# Side-chain chemistry at the interface of a ribosomal protein L11 methyltransferase

The site on this Parachlamydia methyltransferase poses a mixed chemical problem: it presents an exposed strand edge, glycine-rich loops, and nonpolar side chains interspersed with carboxylates. A partner must cover these surfaces while satisfying the polar groups it buries.

Target sequence: MITYRFFIRPQFSSEQAWEELENFGAQPLYSEETEGSKEVVASLGDISFSDFPFTSLQTIGAFAPIHFSPIDWESQWSAHGLDYRDGCVHLDLNQLIDAQNLPVIKLKPGPGFGDLSHASTRIVLRLMKDRVHGQAILDVGSGSGVLSLAAAIMGAKIVWGIDIDPEAVEHAKENLLLNELEGDITFSIEPPTHVLQQQQNILVLMNMIASEQAVAWKSLKSVHHLPGEALISGILQEERELYLQQALRWGWTLLDEIEEEGWLGLHFLRK

Starting 68-residue minibinder: RRKLADPAKLLRRLNREQKFEVLDIEQKFRREREALGGDDDDDDEDEAALEEAIAAVVQEWIEQGQPI

Structure prediction before any mutation:
């Protein structure tokens, strides 16, 4: 998706240009004012360059695309401490969670790989240690599939990874194929309600920002009657009290919590 | 100098790594302000500084060709 600089005619304010761009379906990210210059940086959303009515904009005198250099992914991932080689990230859980004899997880490059080294990801992986063996796992917001793959190598009975983004689901499926894991692992947009309802209990994993967790859990009504546990991260320390109030309304009881770099890991019993 | 999109709208456009990075910037900014004990009538300047820090990262992502 291409992002543009929209240069504002002197007689208009940044607020006027912002509003006009939104009305035409563009998606502003930020505005900038310097001495003698005003601009809005925006993408065209779902509108193609050929369909966007640049010449109809009253507030804009000129525009230019923002050019970018191809990312050096090897340097990016090395800076995050990720072991990137032979076209894949090699994630060694044994060091991350003080385990032994777990196979390495291979993951293909993709957007958002930096979250693999993030404190919240390490937190959920640590909470999973010694808790996933023999369990039925629901990984909510599975993304690249890293938590689902980790659950499988830790001996989960069956794993369902779900994500509303179809590109994330396809990425997770590609990652599954890379690892040649034994076990019952499935990635999909919608939860497999029929199969889930056959389980006596479910271990829920969620590693996403708090507002998205609230939306996701509300949408998973088919799982609410299934008891079990939940392993949660993506929650800031300052969000703790509000999250616990919400979890209490869900019928969840806090069993344990850990903290790293301002991020929380929360372990719940679900009724 | 720079003014950012509404935080809720911005976060919805970001991937998970980018969301976590924005939230990391916010929490670190709050901690540094608390450590300095600077709680006066400069709250508008503090908000502008936070907006600028996030806008700078957004600009970096655009220049790197990351999805937004």
């Amino acid at each position: 998706m291409i992002t543009y600089r929209f240069f504002i005619r002197p007689q208009f304010s940044s607020e006027q240009a912002w509003e006009e761009l939104e009305n035409f379906g563009a998606q502003p990210l930020y505005s900038e004012e310097t001495e003698g210059s005003k601009e809005v940086v925006a993408s065209l959303g779902d509108i193609s360059f050929s369909d966007f009515p640049f010449t109809s904009l009253q507030t804009i005198g000129a525009f230019a695309p923002i050019h970018f250099s191809p990312i050096d992914w090897e340097s990016q991932w090395s800076a995050h401490g990720l072991d990137y080689r032979d076209g894949c990230v090699h994630l060694d859980l044994n060091q991350l969670i003080d385990a032994q004899n777990l196979p390495v997880i291979k993951l293909k490059p993709g957007p958002g790989f930096g979250d693999l080294s993030h404190a919240s990801t390490r937190i959920v992986l640590r909470l999973m240690k010694d808790r996933v063996h023999g369990q039925a796992i629901l990984d909510v917001g599975s993304g690249s599939g890293v938590l689902s793959l980790a659950a499988a190598i830790m001996g989960a009975k069956i794993v369902w990874g779900i994500d509303i983004d179809p590109e994330a689901v396809e990425h997770a499926k590609e990652n599954l194929l890379l690892n040649e894991l034994e076990g019952d692992i499935t990635f999909s947009i919608e939860p497999p309600t029929h199969v889930l309802q056959q389980q006596q209990n479910i271990l829920v994993l969620m590693n996403m920002i708090a507002s998205e967790q609230a939306v996701a859990w509300k949408s998973l009504k088919s799982v609410h009657h299934l008891p079990g546990e939940a392993l949660i991260s993506g929650i800031l320390q300052e969000e703790r009290e509000l999250y616990l109030q919400q979890a209490l309304r869900w019928g969840w009881t806090l069993l344990d919590e850990i903290e790293e770099e301002g991020w929380l890991g929360l372990h719940f019993l679900r009724k | 100098r720079r003014k950012l999109a509404d935080p809720a709208k911005l976060l919805r456009r970001l991937n998970r790594e980018q969301k976590f990075e924005v939230l990391d910037i916010e929490q670190k900014f709050r901690r540094e302000r608390e450590a300095l004990g600077g709680d006066d009538d400069d709250d508008d300047e503090d908000e502008a500084a936070l907006e600028e820090a996030i806008a700078a990262v957004v600009q970096e992502w655009i220049e790197q060709g990351q999805p937004i």

All structures and outcomes here express how a predictive model sees the interface, and none is a laboratory measurement. Each step makes substitutions in the working design, the best binder so far, and is compared with it.

## The strand edge and helix 2

Step 1, p.Arg1Lys + p.Ile62Val, leaves predicted binding essentially unchanged. Binder residue 1 pairs with target Glu33 through its backbone, which lysine does equally well. In helix 3, the shorter Val62 loses target Leu29 but keeps Thr3 and Ile66. The starting sequence remains the working design.

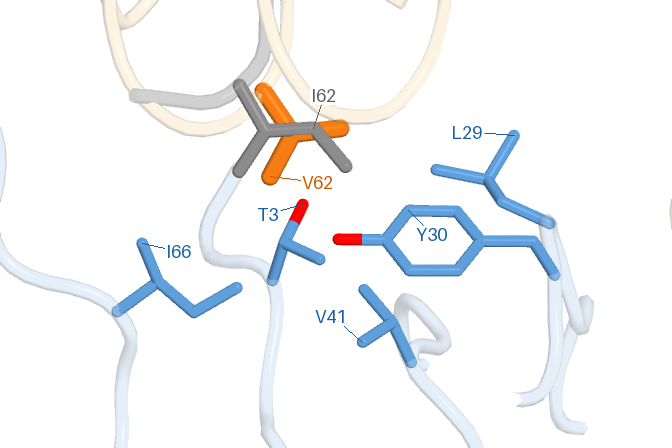
Close-up of p.Ile62Val near target Thr3, Leu29 and Ile66, with the old side chain gray, the new one orange and target residues blue. Here and below, any dashes link polar atoms that lie close in one sampled model; the description keeps to bonds found in a majority of the models.

Step 2, p.Glu17Leu + p.Lys19Arg, ranks far lower, and no reliable complex is predicted. In helix 2, the binder's Glu17 hydrogen-bonds to the backbone of target Gly114, while its Lys19 lies against target Ile209 and forms a salt bridge with Glu212. Leucine lacks a polar side chain and arginine changes the shape of the charge; either could matter.

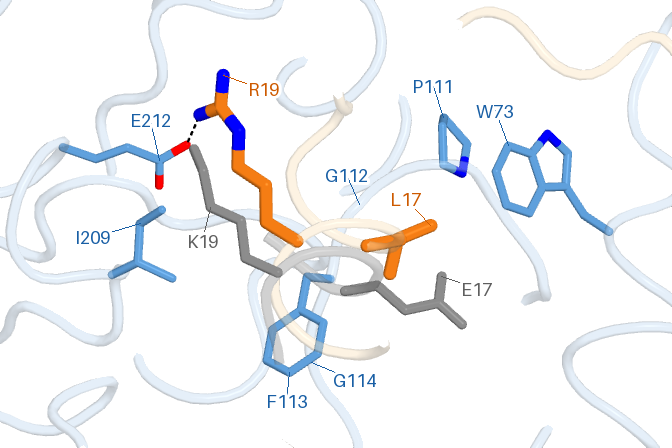
The p.Glu17Leu + p.Lys19Arg substitutions near target Gly114, Ile209 and Glu212.

With p.Arg2Phe + p.Arg13Ser + p.Arg16Glu + p.Phe20Ser in step 3, predicted binding is greatly reduced and placement becomes uncertain. The lost arginines include hydrogen-bond donors to the target backbone, at Gln27 and Pro28 for Arg13 and at Gly141 and Asn207 for Arg16. Serine also cannot fill the pocket that the binder's Phe20 occupies among target His118, Met208, Ile209 and Trp263.

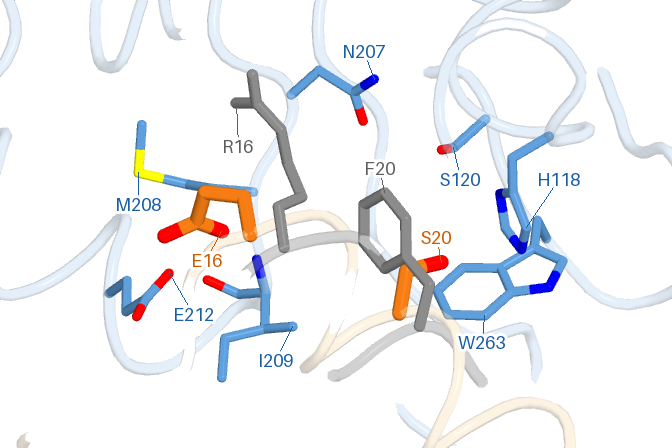
An overlay of p.Phe20Ser + p.Arg16Glu on the earlier pose, near target His118, Met208 and Trp263.

Step 4, p.Leu4Phe + p.Ile68Leu, ranks worse. Phe4 rests on target Tyr30, which leucine only brushes, and the terminal Leu68 preserves contact with target Leu29. Elsewhere, binder Ala5 loses target Leu29 and Arg16 trades contacts, so a local gain in packing may come at its neighbours' expense.

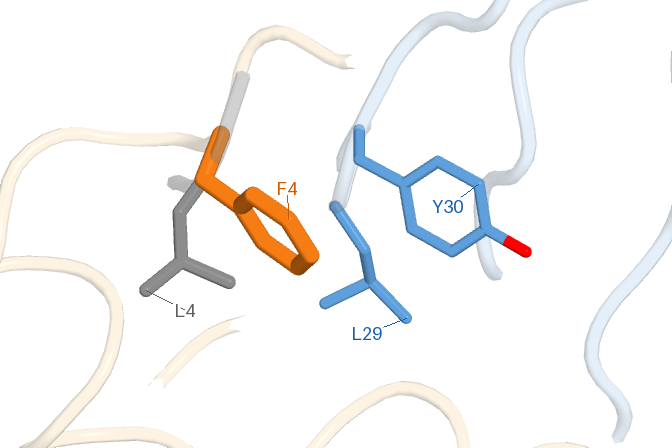
The p.Leu4Phe substitution beside target Leu29 and Tyr30.

Step 5, p.Arg2Lys + p.Lys3Tyr + p.Asp24Glu + p.Ile68Glu, is expected to hurt severely and yields no dependable pose. It alters the binder strand that runs along target Tyr30 to Glu32, lengthens the acid that hydrogen-bonds to target His118 and Trp263, and puts charge where Ile68 meets target Leu29. These effects cannot be separated.

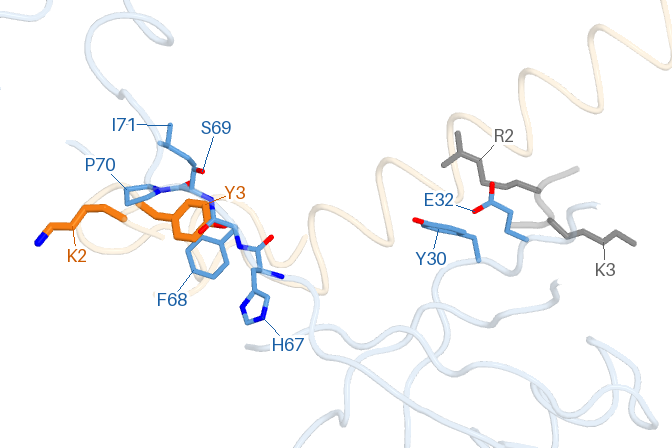
An overlay of p.Lys3Tyr + p.Arg2Lys on the earlier pose, near target Tyr30 and Glu32.

## The polar contacts of the helices

Step 6, p.Lys9Tyr + p.Asp24Glu + p.Ala55Ile + p.Glu63Asp, ranks much lower. Glu24 still hydrogen-bonds to target Trp263 but loses His118, suggesting that aspartate's shorter reach fits better. Tyr9 exchanges a salt bridge with target Glu22 for packing on Gln27, and Asp63 loses backbone pairing with target Ser69. New contact between Ile55 and target Tyr30 does not compensate.

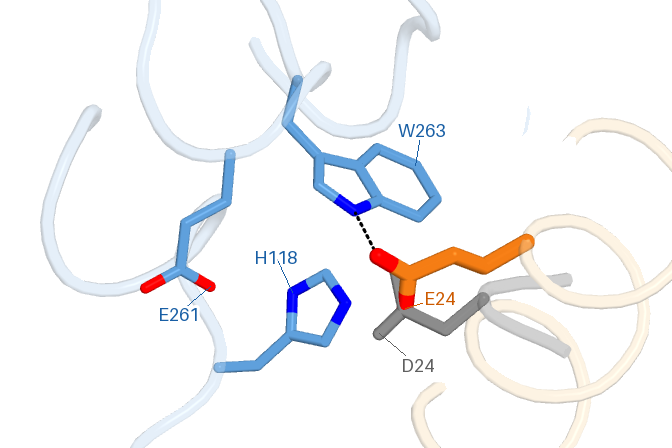
The p.Asp24Glu substitution with target His118, Glu261 and Trp263.

In step 7, p.Glu17Asp + p.Lys19Ser sharply reduces predicted binding, leaving the binder without a well-defined position. Aspartate may be too short to reach target Gly114, while serine offers neither the charge for target Glu212 nor the aliphatic stem that covers Ile209.

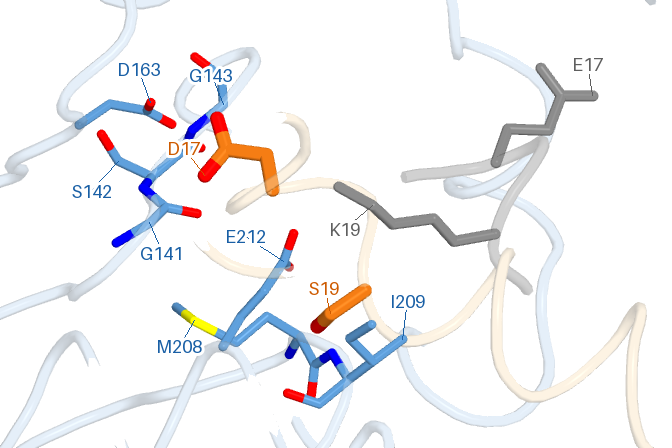
An overlay of p.Glu17Asp + p.Lys19Ser on the earlier pose, near target Ile209 and Glu212.

Step 8, p.Arg13Asp + p.Glu17Asp + p.Lys19Gln + p.Ala55Ser, also ranks far worse, with no trustworthy pose. Glutamine cannot sustain the salt bridge to target Glu212, and Asp13 cannot donate arginine's hydrogen bonds. Binder Lys19 may be important, but each replacement so far accompanies a change at position 17.

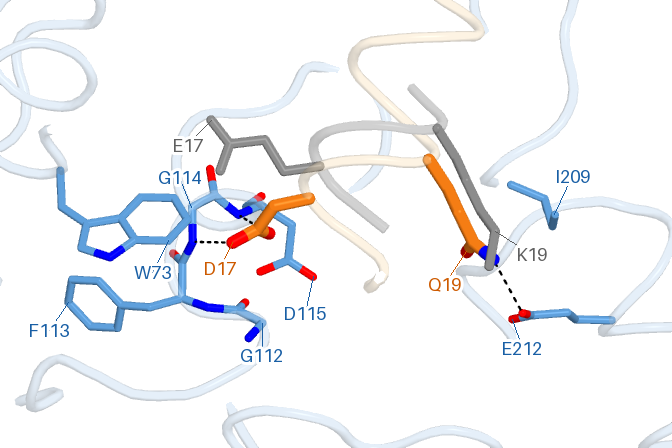
The p.Glu17Asp + p.Lys19Gln substitutions near target Gly114 and Glu212.

For step 9, p.Lys9Phe + p.Glu17Gln + p.Arg30Gly + p.Ile68Thr, predicted binding falls steeply and the arrangement is unresolved. The binder gives up the charges that pair Lys9 with target Glu22 and Arg30 with target Glu238. Glycine may also loosen helix 2, so the loss cannot be assigned to Gln17.

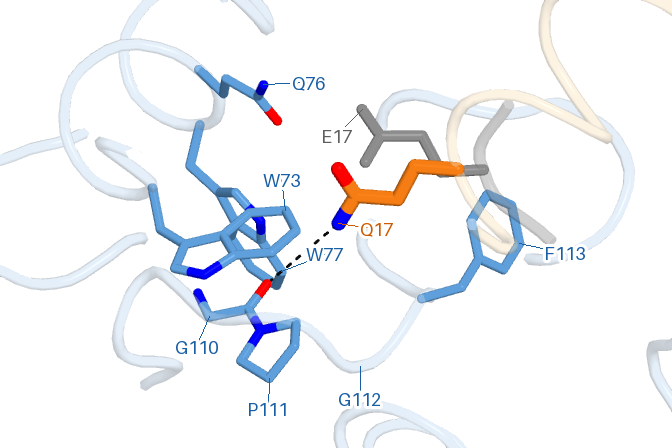
The p.Glu17Gln substitution near target Trp73, Gly112 and Phe113.

## The surface around target Leu236

Step 10, p.Leu23Ala + p.Glu26Tyr + p.Asp40Ala + p.Asp46Lys, improves predicted binding and becomes the working design. Where glutamate makes no lasting contact, Tyr26 lies against target Leu236 and Glu238 and hydrogen-bonds to the latter. Ala23 loses target Ile209, Ala40 stays clear of the target, and Lys46 only grazes target Glu238. Binder Arg16 gains a salt bridge with target Asp163, while Arg13 loses its backbone partners. Tyrosine is a plausible contributor, as is reduced negative charge near an acidic surface, but neither is isolated.

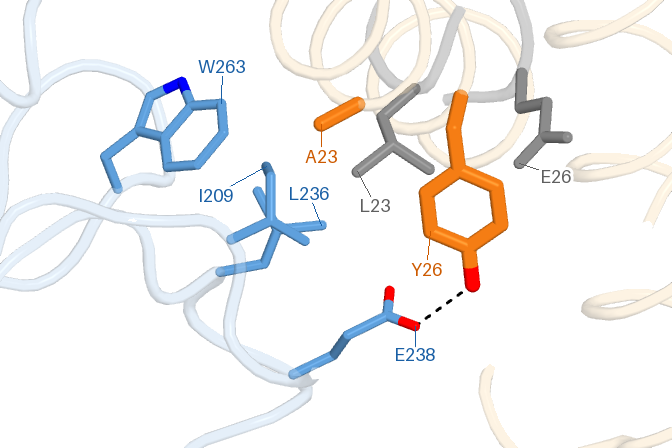
The p.Leu23Ala + p.Glu26Tyr substitutions with target Ile209, Leu236, Glu238 and Trp263.

Step 11, p.Glu17Ala + p.Ala23Leu, ranks higher again and is carried forward. Restored Leu23 regains target Ile209 alongside Leu236 and Trp263, probably filling the nonpolar patch more completely. Binder Glu17, which by now contacts target Trp73 and His80, gives way to an alanine that scarcely meets the target, and neighbouring Arg16 gains packing on target Gly141 and Met208. Glutamate at 17 is therefore dispensable in this background, although the credit remains shared.

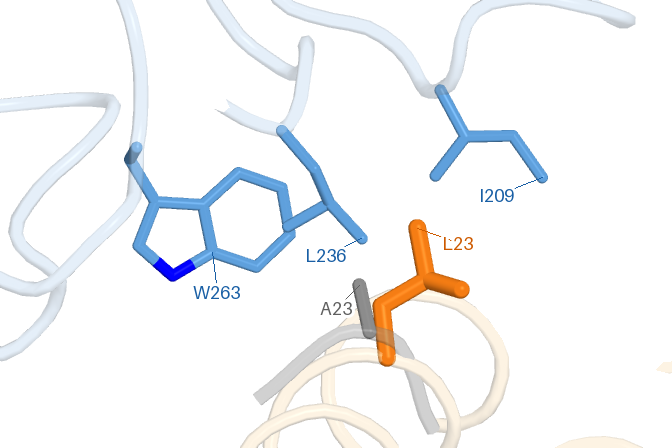
The p.Ala23Leu substitution among target Ile209, Leu236 and Trp263.

## The flanks of the interface

Step 12, p.Lys3Arg + p.Arg30Tyr, ranks far lower. Arg3 retains lysine's packing on target Trp18 and backbone pairing with Ser31, and Tyr30 of the binder contacts target Glu238 more fully than arginine does. These local contacts do not explain the decline. Farther away, binder Trp61 loses target Ile71 and Trp73, and Arg16 loses target Gly141.

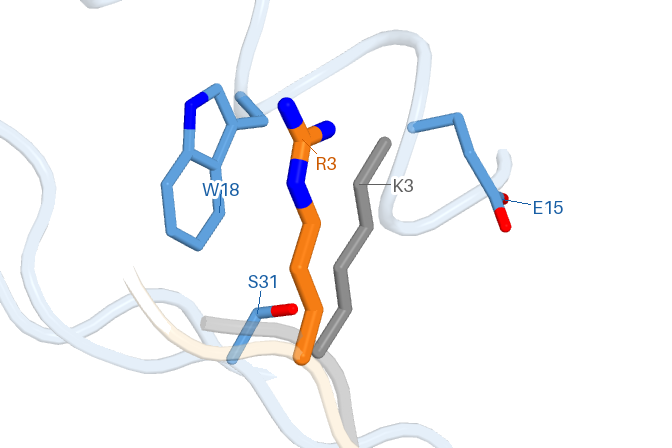
The p.Lys3Arg substitution near target Glu15, Trp18 and Ser31.

The helix 1 pair of step 13, p.Ala8Asp + p.Leu10Phe, is expected to hurt. Position 8 has no steady partner before or after, and Phe10 meets target Leu29 as leucine does. Binder Trp61 again loses target Ile71 and Trp73, which hints at an indirect effect on packing.

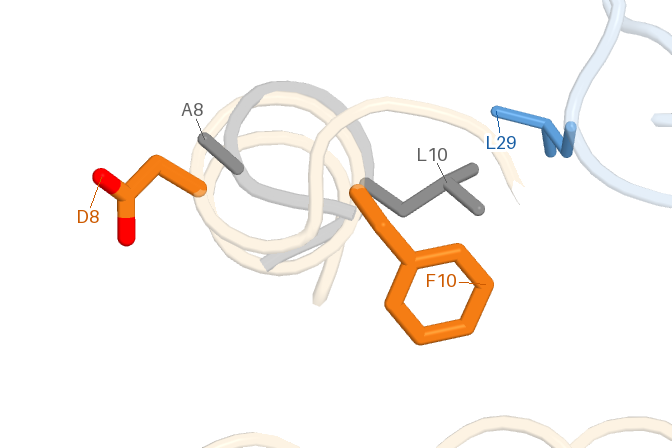
The p.Leu10Phe + p.Ala8Asp substitutions with target Leu29.

## The nonpolar core and the C-terminal loop

Step 14, p.Arg1Met + p.Lys3Ser + p.Phe20Lys + p.Gly65Asn, ranks much worse, without a credible docked structure. Lysine replaces the ring enclosed by target Phe113, Met208, Ile209 and Trp263, where burying a charge should be costly. Serine also removes the long side chain that lies on target Trp18, and asparagine alters the loop residue paired with target Ser69.

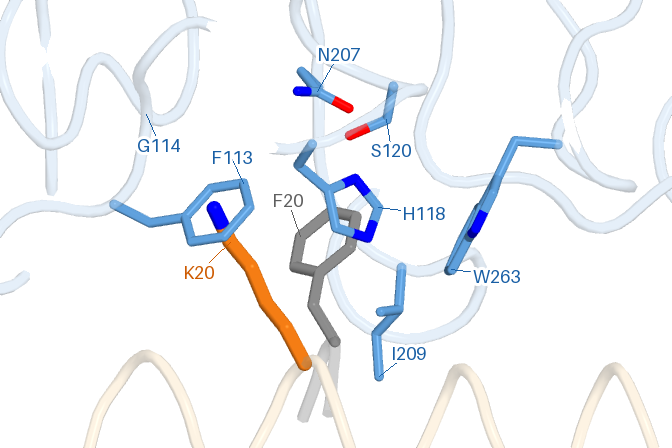
An overlay of p.Phe20Lys on the earlier pose, among target Phe113, His118, Ile209 and Trp263.

Predicted binding is heavily reduced in step 15, p.Ala5Val + p.Leu23Lys + p.Ile62Val + p.Gly65Pro, and no pose is secure. Lys23 brings charge to the patch formed by target Ile209, Leu236 and Trp263. Proline lacks a backbone NH and could disrupt the pairing of binder residue 65 with target Ser69, while Val5 adds bulk at target Trp18.

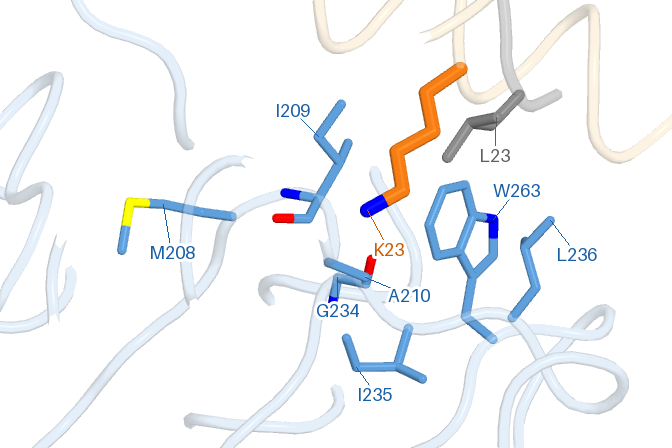
An overlay of p.Leu23Lys on the earlier pose, near target Ile209, Leu236 and Trp263.

Step 16, p.Leu4Gln + p.Leu10Ile + p.Tyr26Ile + p.Gln66Arg, ranks far lower, with the binder's position undetermined. Ile26 lacks the hydroxyl available to target Glu238, and Arg66 replaces a glutamine that rests on target Ile71 and hydrogen-bonds to the Asp72 backbone. Both are possible causes, as are the changes near target Leu29.

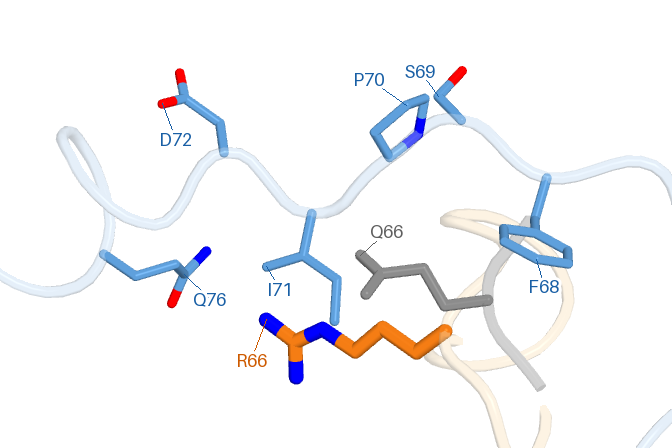
The p.Gln66Arg substitution near target Ser69, Ile71 and Asp72.

With p.Gln27Leu + p.Ile62Val, step 17 ranks about level, and the working design stands. Leu27 keeps target Leu236 and Gly262, exchanging a hydrogen bond to the Glu261 backbone for packing on Trp263. Val62 loses target Phe68 and retains only glancing contacts. Both positions appear to allow some latitude.

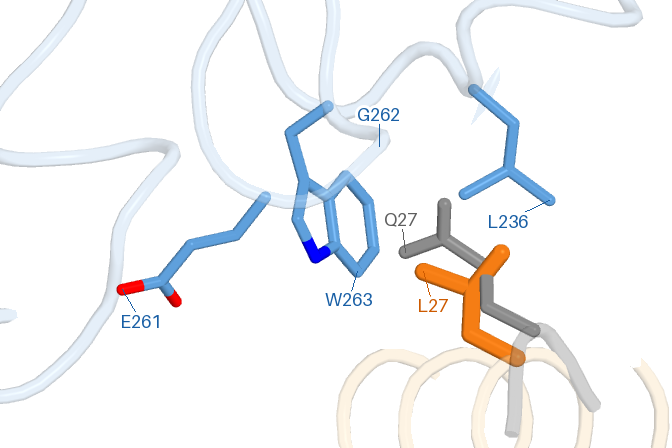
The p.Gln27Leu substitution with target Leu236, Glu261, Gly262 and Trp263.

Step 18, p.Lys3Asp + p.Leu4Ala + p.Asn15Asp + p.Ile62Phe, greatly reduces predicted binding, and the pose shifts. Asp3 loses target Trp18 and Ser31, neither Ala4 nor Phe62 finds a steady partner, and Asp15 merely brushes target Gly112. Binder Arg16 loses target Phe113, Gly141 and Asp163. Added negative charge and a weakened strand may both contribute.

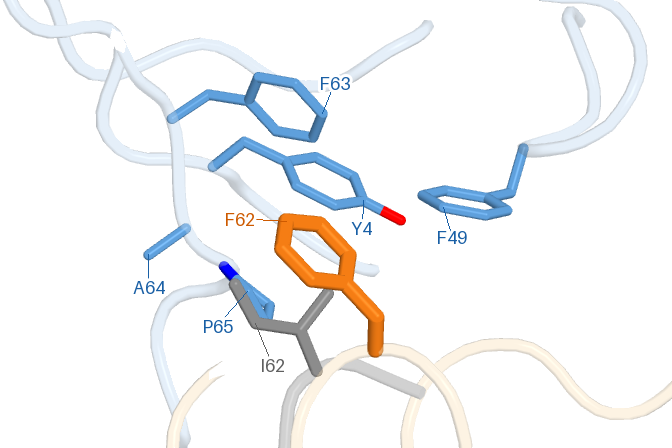
The p.Ile62Phe substitution, with the old binder laid onto the new pose, near target Tyr4, Phe49 and Phe63.

## What the site asks of a binder

The best design is that of step 11, which differs from the start by p.Glu17Ala + p.Glu26Tyr + p.Asp40Ala + p.Asp46Lys. It ranks higher than the start, and its interface is confidently predicted.

Final sequence: RRKLADPAKLLRRLNRAQKFEVLDIYQKFRREREALGGDADDDDEKEAALEEAIAAVVQEWIEQGQPI

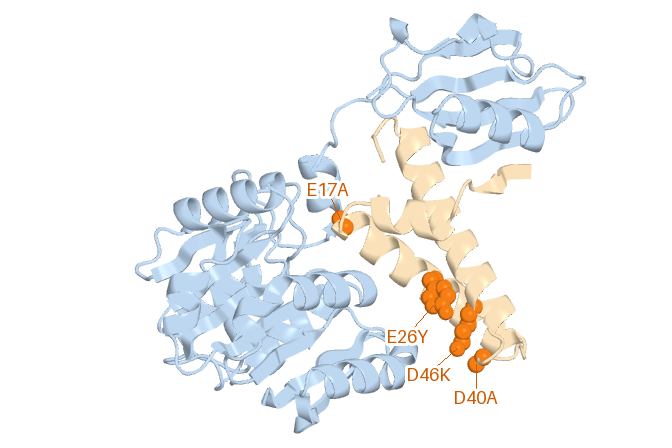
The whole final complex, with the target pale blue, the binder pale orange and side chains that differ from the start as orange spheres.

The predictions favor an interface centred on binder helix 2, although grouped substitutions make individual preferences inferences. Phe20 fills the pocket, and Leu23 covers target Ile209, Leu236 and Trp263. Around them, long cationic side chains at 16 and 19 meet target Asp163 and Glu212, a short acid at 24 hydrogen-bonds to target His118 and Trp263, and Tyr26 offers a ring and hydroxyl to target Leu236 and Glu238. Alanine suffices at binder position 17, and glutamine or leucine at 27.

On the flanks, the favored designs keep Lys3 against target Trp18 and paired with Ser31, Trp61 against target Ile71 and Trp73, and Gly65 paired with target Ser69. The predictions argue against charge at binder positions 20 and 23, loss of the cations at 16 and 19, and extra bulk on the flanks, where a new local contact often accompanies losses elsewhere.